# A minibinder against a putative HTH-type regulator from Moorella

A leucine sits in the loop between two strands of the target, a putative HTH-type transcriptional regulator from Moorella. The starting design, a 92-residue helical minibinder, surrounded it with side chains from helices 1 and 3, and also reached the target's neighboring helices.

Target sequence: MKGIDFMKAEFFKALAHPTRVRIINLLFYDERCVCELMNELDLEQPNVSQHLAILRKQDIVDTTKKGLQVFYRIADPHIITLMKLVEEIISDKLIINTSLTQKSNKT

Starting binder: GIEGLSPAERREYFRLINIIVGFLRYMSGHPEDPEEVRELYRLYRLMQRMGLAAVREVYRRVERIDEELEDPREIARASMRAVRRVAREAAQ

Here is the predicted structure of the unmutated complex.
């Protein structure tokens, strides 16, 4: 097994897809079943399930069962913190662009 | 099939199929083996060929299997057999 740098890379590879980022965002505050994720993502079950498997393999999400229903949730609250930091970096960039746009559109 | 179903019945139909397949995946241990993944996909497609009454029957049988057995792998195998059995019965 490679060292921690390799493990970090594999972890980030699991996050490096727009659908998987959206799944994580949908799970920020609540667990969700596959049906809800399919609905929110407008994707078929095999596609959603493939993305969930990638996230589960890296312990980014885990599952619980209630009756026959299977729910997914964020496995570690540090993941939420990480994603919010990424969002802050991006948002700072967007705030700068929005400020320049507002100045240009002056009202 | 969804032919002849009301909008509410179509929502129930897809909801039940997705619950059943999600359950099969969970009880199978979230398989990564390509053959196991393909088998789950085949069962998904098989249920899509059933009518709503047949999907409801699969749901009821799987619910009973989950109540009666304890080992996840046994539950998965018995539930997969139930899907196939109901499909065969519905085709007659």
């Amino acid at each position: 097994m490679k060292g921690i740098d390799f493990m970090k890379a594999e972890f980030f590879k699991a996050l490096a897809h727009p659908t998987r980022v959206r799944i994580i965002n949908l799970l920020f505050y609540d667990e969700r079943c596959v049906c809800e994720l399919m609905n929110e993502l407008d994707l078929e079950q095999p596609n959603v399930s493939q993305h969930l498997a990638i996230l589960r393999k890296q312990d980014i999400v885990d599952t619980t069962k209630k009756g026959l229903q299977v729910f997914y949730r964020i496995a570690d609250p540090h993941i939420i913190t990480l994603m919010k930091l990424v969002e802050e970096i991006i948002s700072d960039k967007l705030i700068i662009n929005t400020s320049l746009t507002q100045k240009s559109n002056k009202t | 099939g969804i032919e002849g179903l009301s909008p509410a019945e179509r929502r129930e139909y897809f909801r039940l199929i997705n619950i059943i397949v999600g359950f099969l995946r969970y009880m199978s241990g979230h398989p990564e083996d390509p053959e196991e993944v393909r088998e789950l996909y085949r069962l998904y497609r098989l249920m899509q060929r059933m009518g709503l009454a047949a999907v409801r029957e699969v749901y009821r049988r799987v619910e009973r299997i989950d109540e009666e057995l304890e080992d996840p792998r046994e539950i998965a195998r018995a539930s997969m057999r139930a899907v196939r059995r109901v499909a065969r019965e519905a085709a007659q």

All structures and binding effects here were computed, and only experiments could confirm them. Each trial made replacements in the binder and was compared with the baseline, the best design up to that point.

## Helix 1 and the loop that follows it

Trial 1 paired F23M with Y26Q and was predicted to bind far worse. In the baseline, F23 lay against target K65 and L68, and Y26 against target T63, K65 and V70. The variant could not be placed reliably. Losing both rings probably removed much of the cover over these strands, though the two effects cannot be separated.

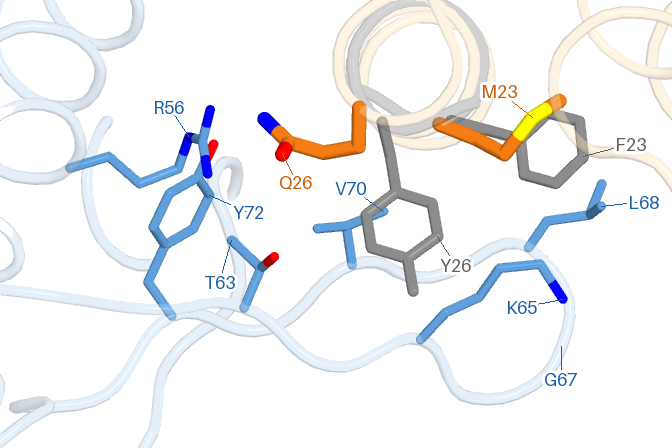
F23M and Y26Q laid onto the earlier pose near target T63, K65, L68 and V70, with old side chains gray, new ones orange and target residues blue. Here and below, any dashes link polar atoms that lie close in one sampled model; some don't hold up in repeat predictions, and the text doesn't count them.

Trial 2, R15T with H30W, scored about level with the baseline. T15 rested on target C35, which the arginine had only grazed. In the loop, W30 kept the histidine's contacts with target R56 and T63, added A53 and hydrogen-bonded to Y72. The extra contacts brought no net benefit, and neither replacement was kept.

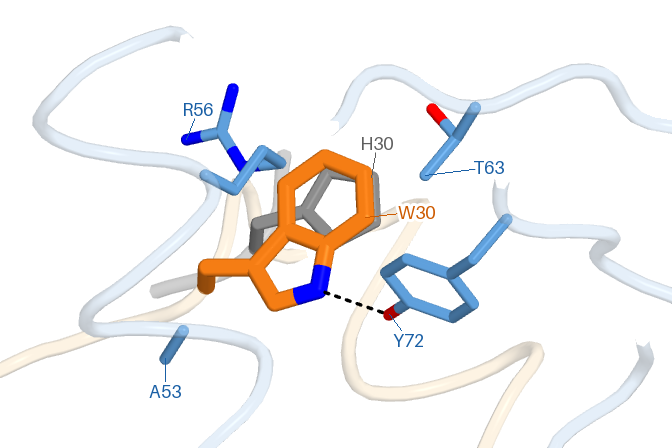
H30W beside target A53, R56, T63 and Y72.

In trial 3, M27F underperformed in silico. The methionine in helix 1 had leaned on target K65. With phenylalanine the binding pose was uncertain, leaving no contacts to explain the loss.

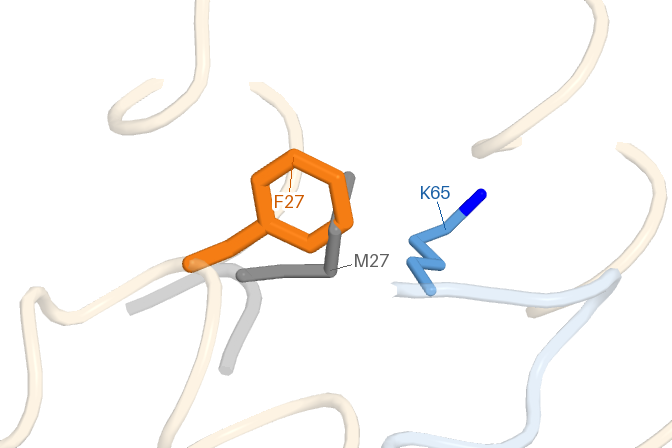
M27F beside target K65.

E32K, in trial 4, was expected to be a weaker binder. The loop glutamate had formed a salt bridge with target K57, and the variant had no dependable pose. Reversing the charge plausibly turned an attraction into a repulsion.

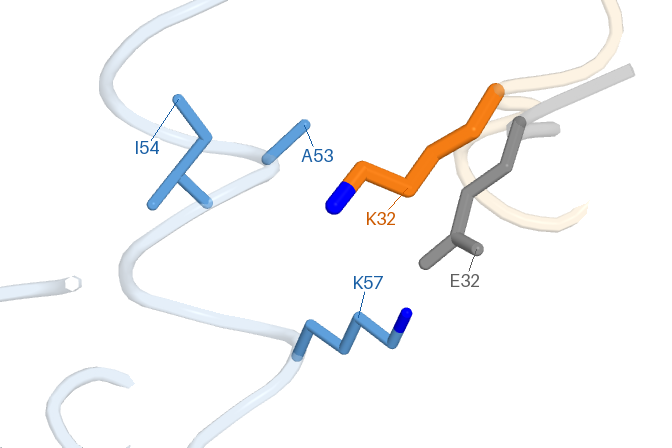
E32K near target A53, I54 and K57.

## Helices 1 and 2 across the target's face

Trial 5 introduced Y44E, which was inferior by the score. This helix 2 tyrosine had covered target Q45 and P46, and without it the model settled on no clear arrangement. Glutamate lacks a flat ring to lay against proline, and might also be repelled by the target's own E44.

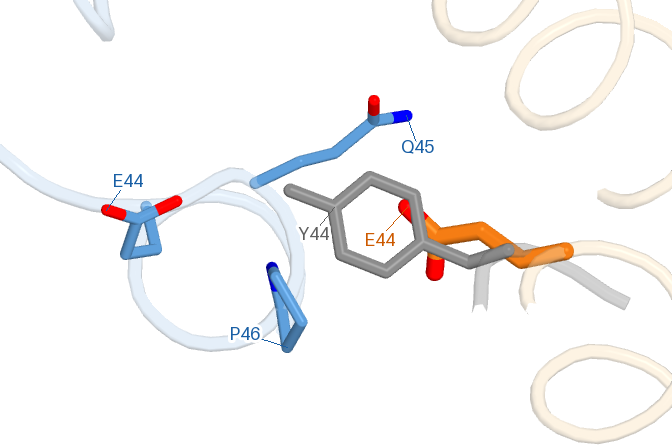
Binder Y44E near target E44, Q45 and P46.

Trial 6 combined R15I and F23H, leaving predicted binding about unchanged. I15 made no lasting contact, while H23 stayed on target L68 but let go of K65. Elsewhere, contacts were traded: binder R25 gained a hydrogen bond to target Q50, for example, and binder N18 left target C35. A smaller, more polar ring thus seemed tolerable at 23, but the baseline stood.

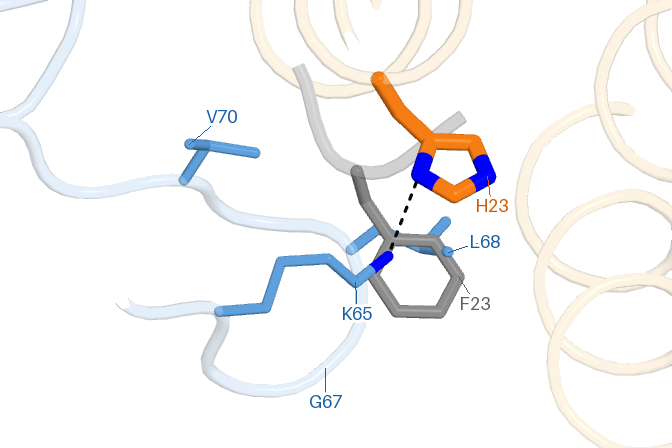
F23H near target K65 and L68.

I19L was predicted to diminish binding in trial 7. Isoleucine had fitted against target L68 and Q69, whereas the leucine variant could not be positioned with confidence. The two residues are equally large and similarly hydrophobic, so the position of the branch may matter here.

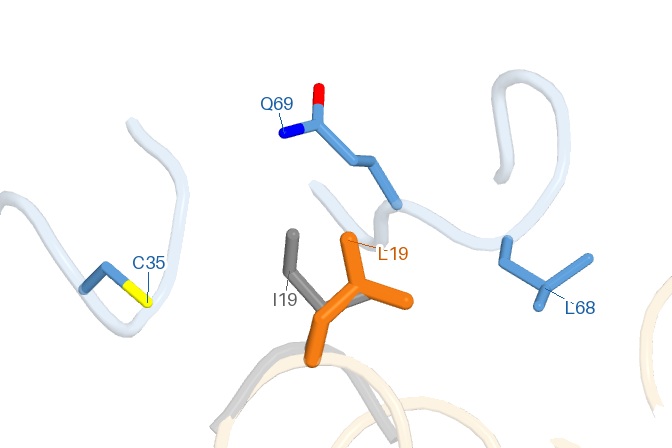
I19L near target C35, L68 and Q69.

Trial 8, I19Q with G22L, underperformed by a wide margin in silico and gave no trustworthy pose. Glutamine put a polar group where I19 had met target L68 and Q69. Leucine added bulk where G22 had just brushed target Q45 and V70. Either could have disturbed the seating of helix 1.

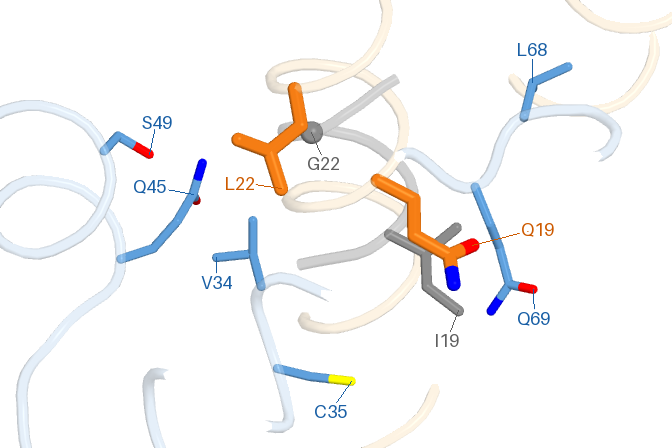
I19Q and G22L near target V34, Q45, S49, L68 and Q69.

With R25N in trial 9, the score hardly moved. Arginine had rested on target S49, while the shorter asparagine only skimmed S49 and Y72. Binder H30 picked up target A53 and a hydrogen bond to Y72, and binder N18 lost target C35. The arginine appeared dispensable, but the replacement was not adopted.

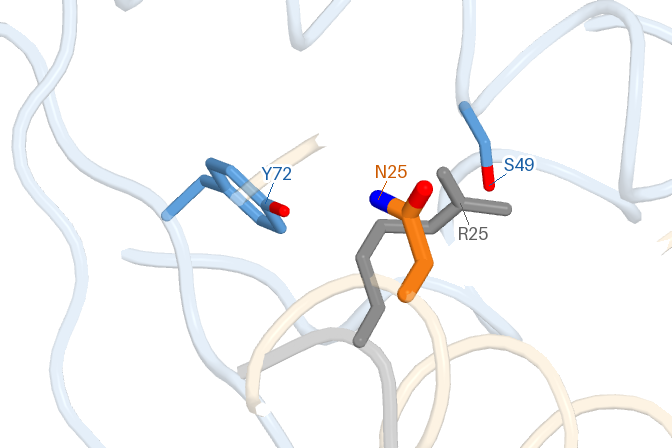
R25N near target S49 and Y72.

N18K, in trial 10, was predicted to bind much worse. N18 had nestled among target C35, M38 and Q45, with a hydrogen bond to Q45 involving the backbone. No convincing complex emerged with lysine, whose long, charged side chain may not fit a spot that suited a compact amide.

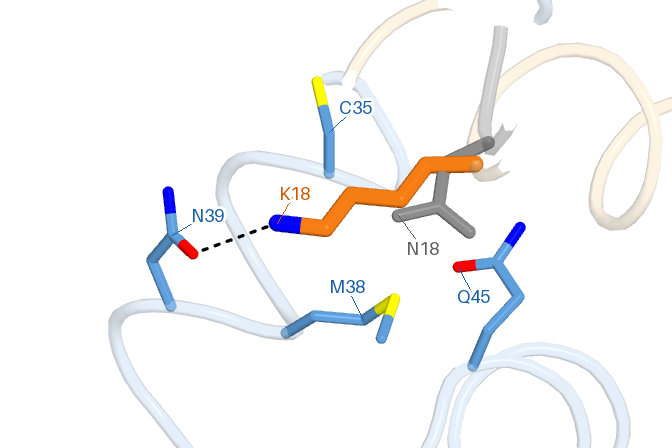
N18K among target C35, M38, N39 and Q45.

In trial 11, R25F outperformed the baseline in silico. Phenylalanine kept the contact with target S49 and added P46, a proline offering a nonpolar surface to the ring. Binder H30 gained target A53 and Y72, while binder N18 and Y44 lost target C35 and Q45, respectively. Similar H30 contacts had appeared with R25N to no advantage, making the proline contact the likelier cause. R25F entered the baseline.

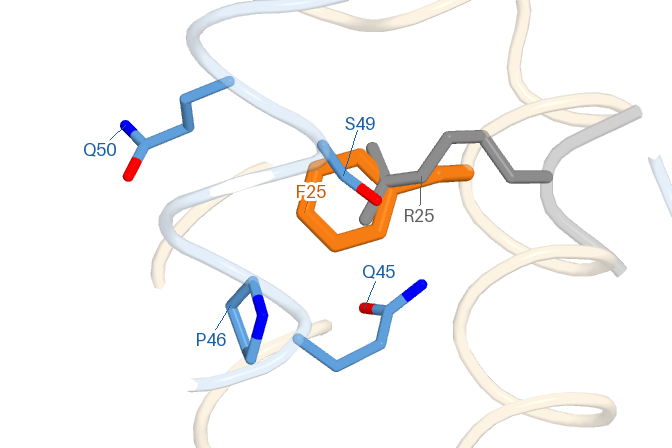
R25F beside target Q45, P46, S49 and Q50.

## Helix 3 at the target's strands

Trial 12 made D66P, which was expected to be a weaker binder. The aspartate had formed a salt bridge with target K65 and touched L68, but proline held neither. Besides removing the charge, it may have distorted helix 3, since proline has no backbone NH for helical hydrogen bonding.

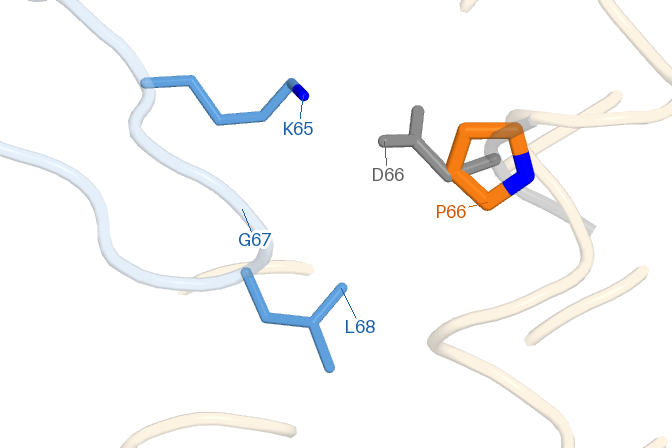
D66P near target K65, G67 and L68.

## The center of the site and the binder's loop

G22F and Y41F together, in trial 13, were inferior by the score. Where glycine had made only glancing contacts, F22 pressed against target V34, Q45, S49, L52, V70 and Y72. In helix 2, F41 stayed on target P46 but lost Q50, to which the tyrosine had hydrogen-bonded. Binder F25 shifted from target P46 to A53, and binder Y44 lost a hydrogen bond to target E44. Filling space was evidently not enough, though either replacement could have been responsible.

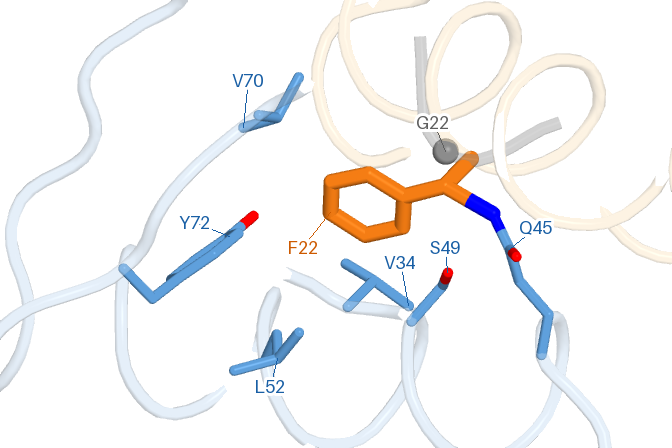
G22F among target V34, Q45, S49, L52, V70 and Y72.

Trial 14 joined H30D with M80K and was predicted to boost binding. D30 gave up the histidine's contacts with target A53, R56 and Y72 and formed a salt bridge with K57, which binder E32 relinquished. Binder Y26 gained a backbone hydrogen bond to target R56, and binder F25 reached target Q50, although binder Y41 lost its hydrogen bond there. Position 80, in helix 4, had no steady target contact before or after. The aspartate is the more obvious explanation, but it was never tested alone. Both replacements were carried forward.

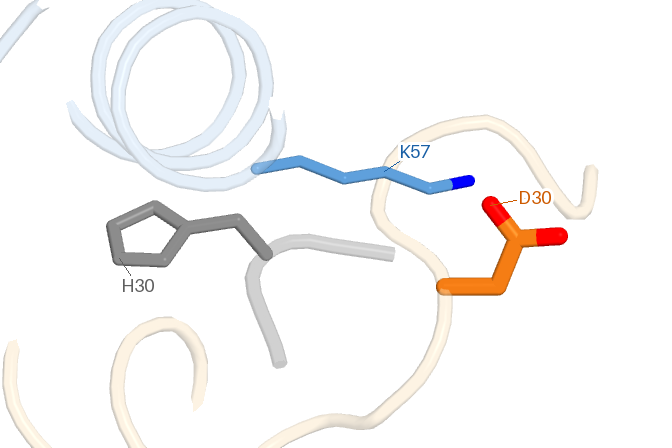
H30D near target K57, with the old binder laid onto the new pose.

G22D, in trial 15, was superior by the score. Glycine had scarcely reached target Q45 and S49, whereas aspartate lay against V34 and Y72 and hydrogen-bonded to S49 and Y72. A short carboxylate can accept bonds from both hydroxyls, which the leucine and phenylalanine tried here could not do. That probably explains the gain, and D22 joined the baseline.

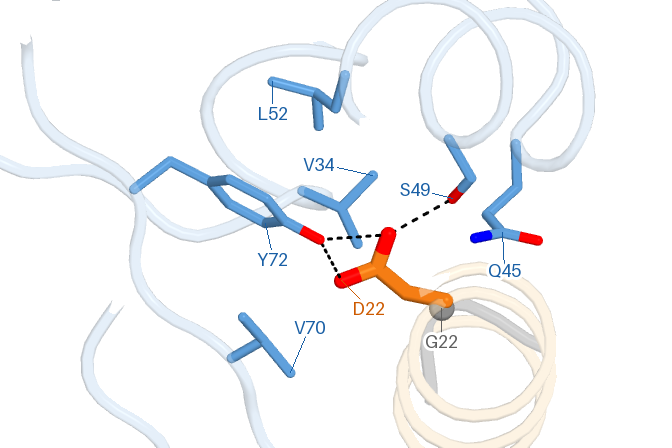
G22D among target V34, S49 and Y72.

## The rim of the interface and helix 4

Trial 16 tested M27Y, with little change in predicted binding, and it was not retained. Methionine now only grazed target K65, as did tyrosine, and binder F23 lost its contact with that lysine. Since this ring was tolerated, bulk alone does not explain the M27F result on the earlier baseline.

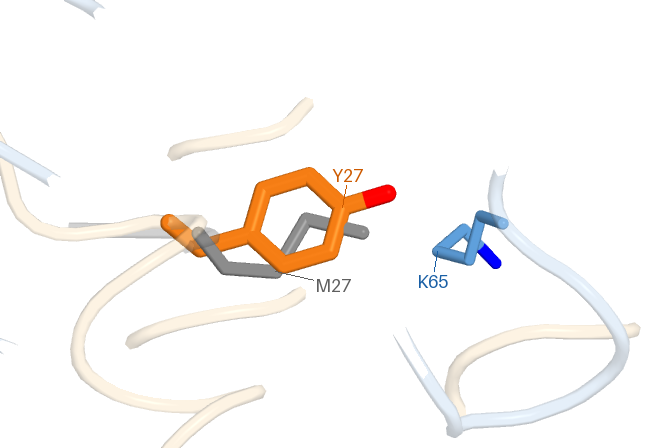
M27Y beside target K65.

R73E, in trial 17, performed much like the baseline in silico. Neither side chain at this helix 4 position held on to the target. A salt bridge between binder R45 and target E44 disappeared without evident cost, and R73 stayed.

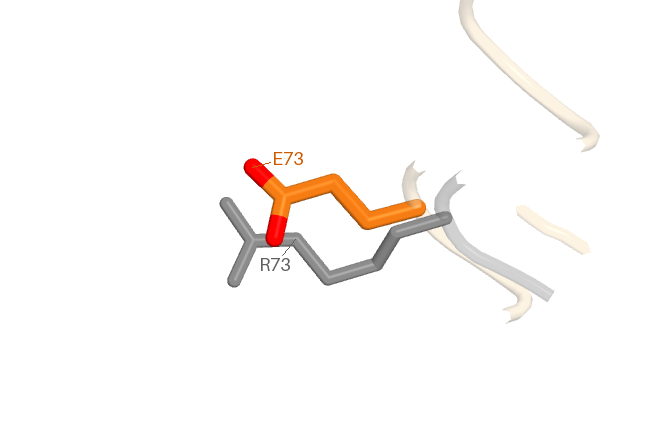
R73E, with no target residue close enough to be drawn.

Trial 18 paired M27L with E63D and was about equal by the score. L27 lost the methionine's faint contact with target K65, while D63 in helix 3 touched target L68 as the glutamate had. Binder D22 added contact with target S49, and the bridge from binder R45 to target E44 again dropped out. Neither replacement was kept.

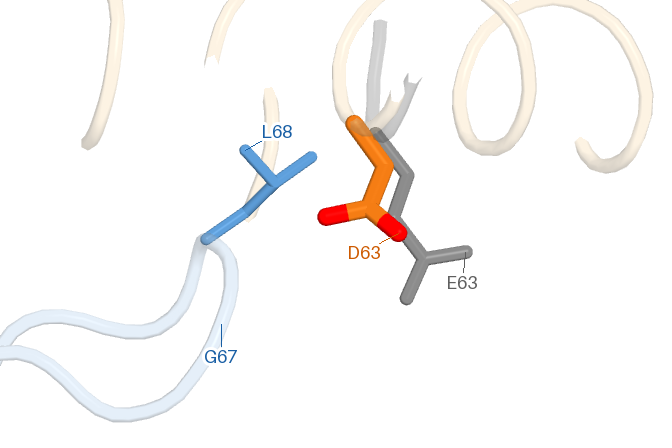
E63D near target G67 and L68.

## Helix 1 at the target's proline

In trial 19, F25W was predicted to bind worse. Tryptophan kept target S49 and Q50 but lost P46. The binder's loop also changed partners: D30 moved from target K57 to R56, and E32 returned to K57. Backbone hydrogen bonds from binder Y26 to target R56 and from binder P31 to target Q50 were lost. The larger ring seemingly pushed this region out of its preferred fit, so F25 remained.

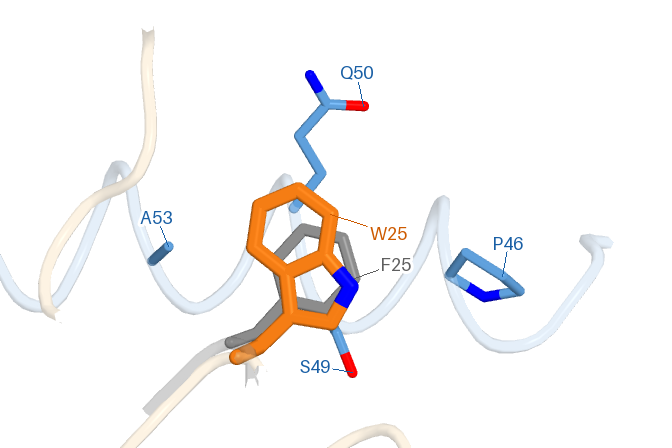
F25W beside target P46, S49, Q50 and A53.

## What the target wants from a binder

The best design carried G22D, R25F, H30D and M80K. It was predicted to bind far better than the starting design, with a confidently modelled interface.

Final binder: GIEGLSPAERREYFRLINIIVDFLFYMSGDPEDPEEVRELYRLYRLMQRMGLAAVREVYRRVERIDEELEDPREIARASKRAVRRVAREAAQ

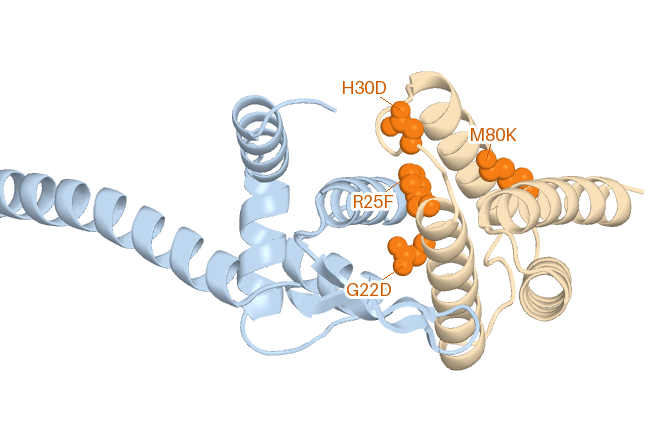
The final complex, with the target pale blue, the binder pale orange and the side chains that differ from the start as orange spheres.

The predictions favor a closely fitted helix 1. It carries a compact asparagine at 18 against target M38 and Q45, isoleucine at 19 against L68 and Q69, and aspartate at 22 to meet the hydroxyls of S49 and Y72. Phenylalanine suits position 25, over target P46. Rings at 23 and 26 cover the target's strands and their loop, although their separate contributions remain unresolved.

Around this core, the predictions favor tyrosine at 44 on target P46, and acidic residues facing the target's lysines: in the loop at 30 and 32 near K57, and at 66 beside K65. Positions 15, 63 and 73 appeared permissive, and 27 gave mixed results.

They argue against lysine at 18 or 32, leucine at 19, tryptophan at 25, glutamate at 44 and proline at 66. Bulky hydrophobic residues at 22 also fared poorly, though only in paired replacements. Matching the shape and polarity of each patch appeared to matter more than adding contacts.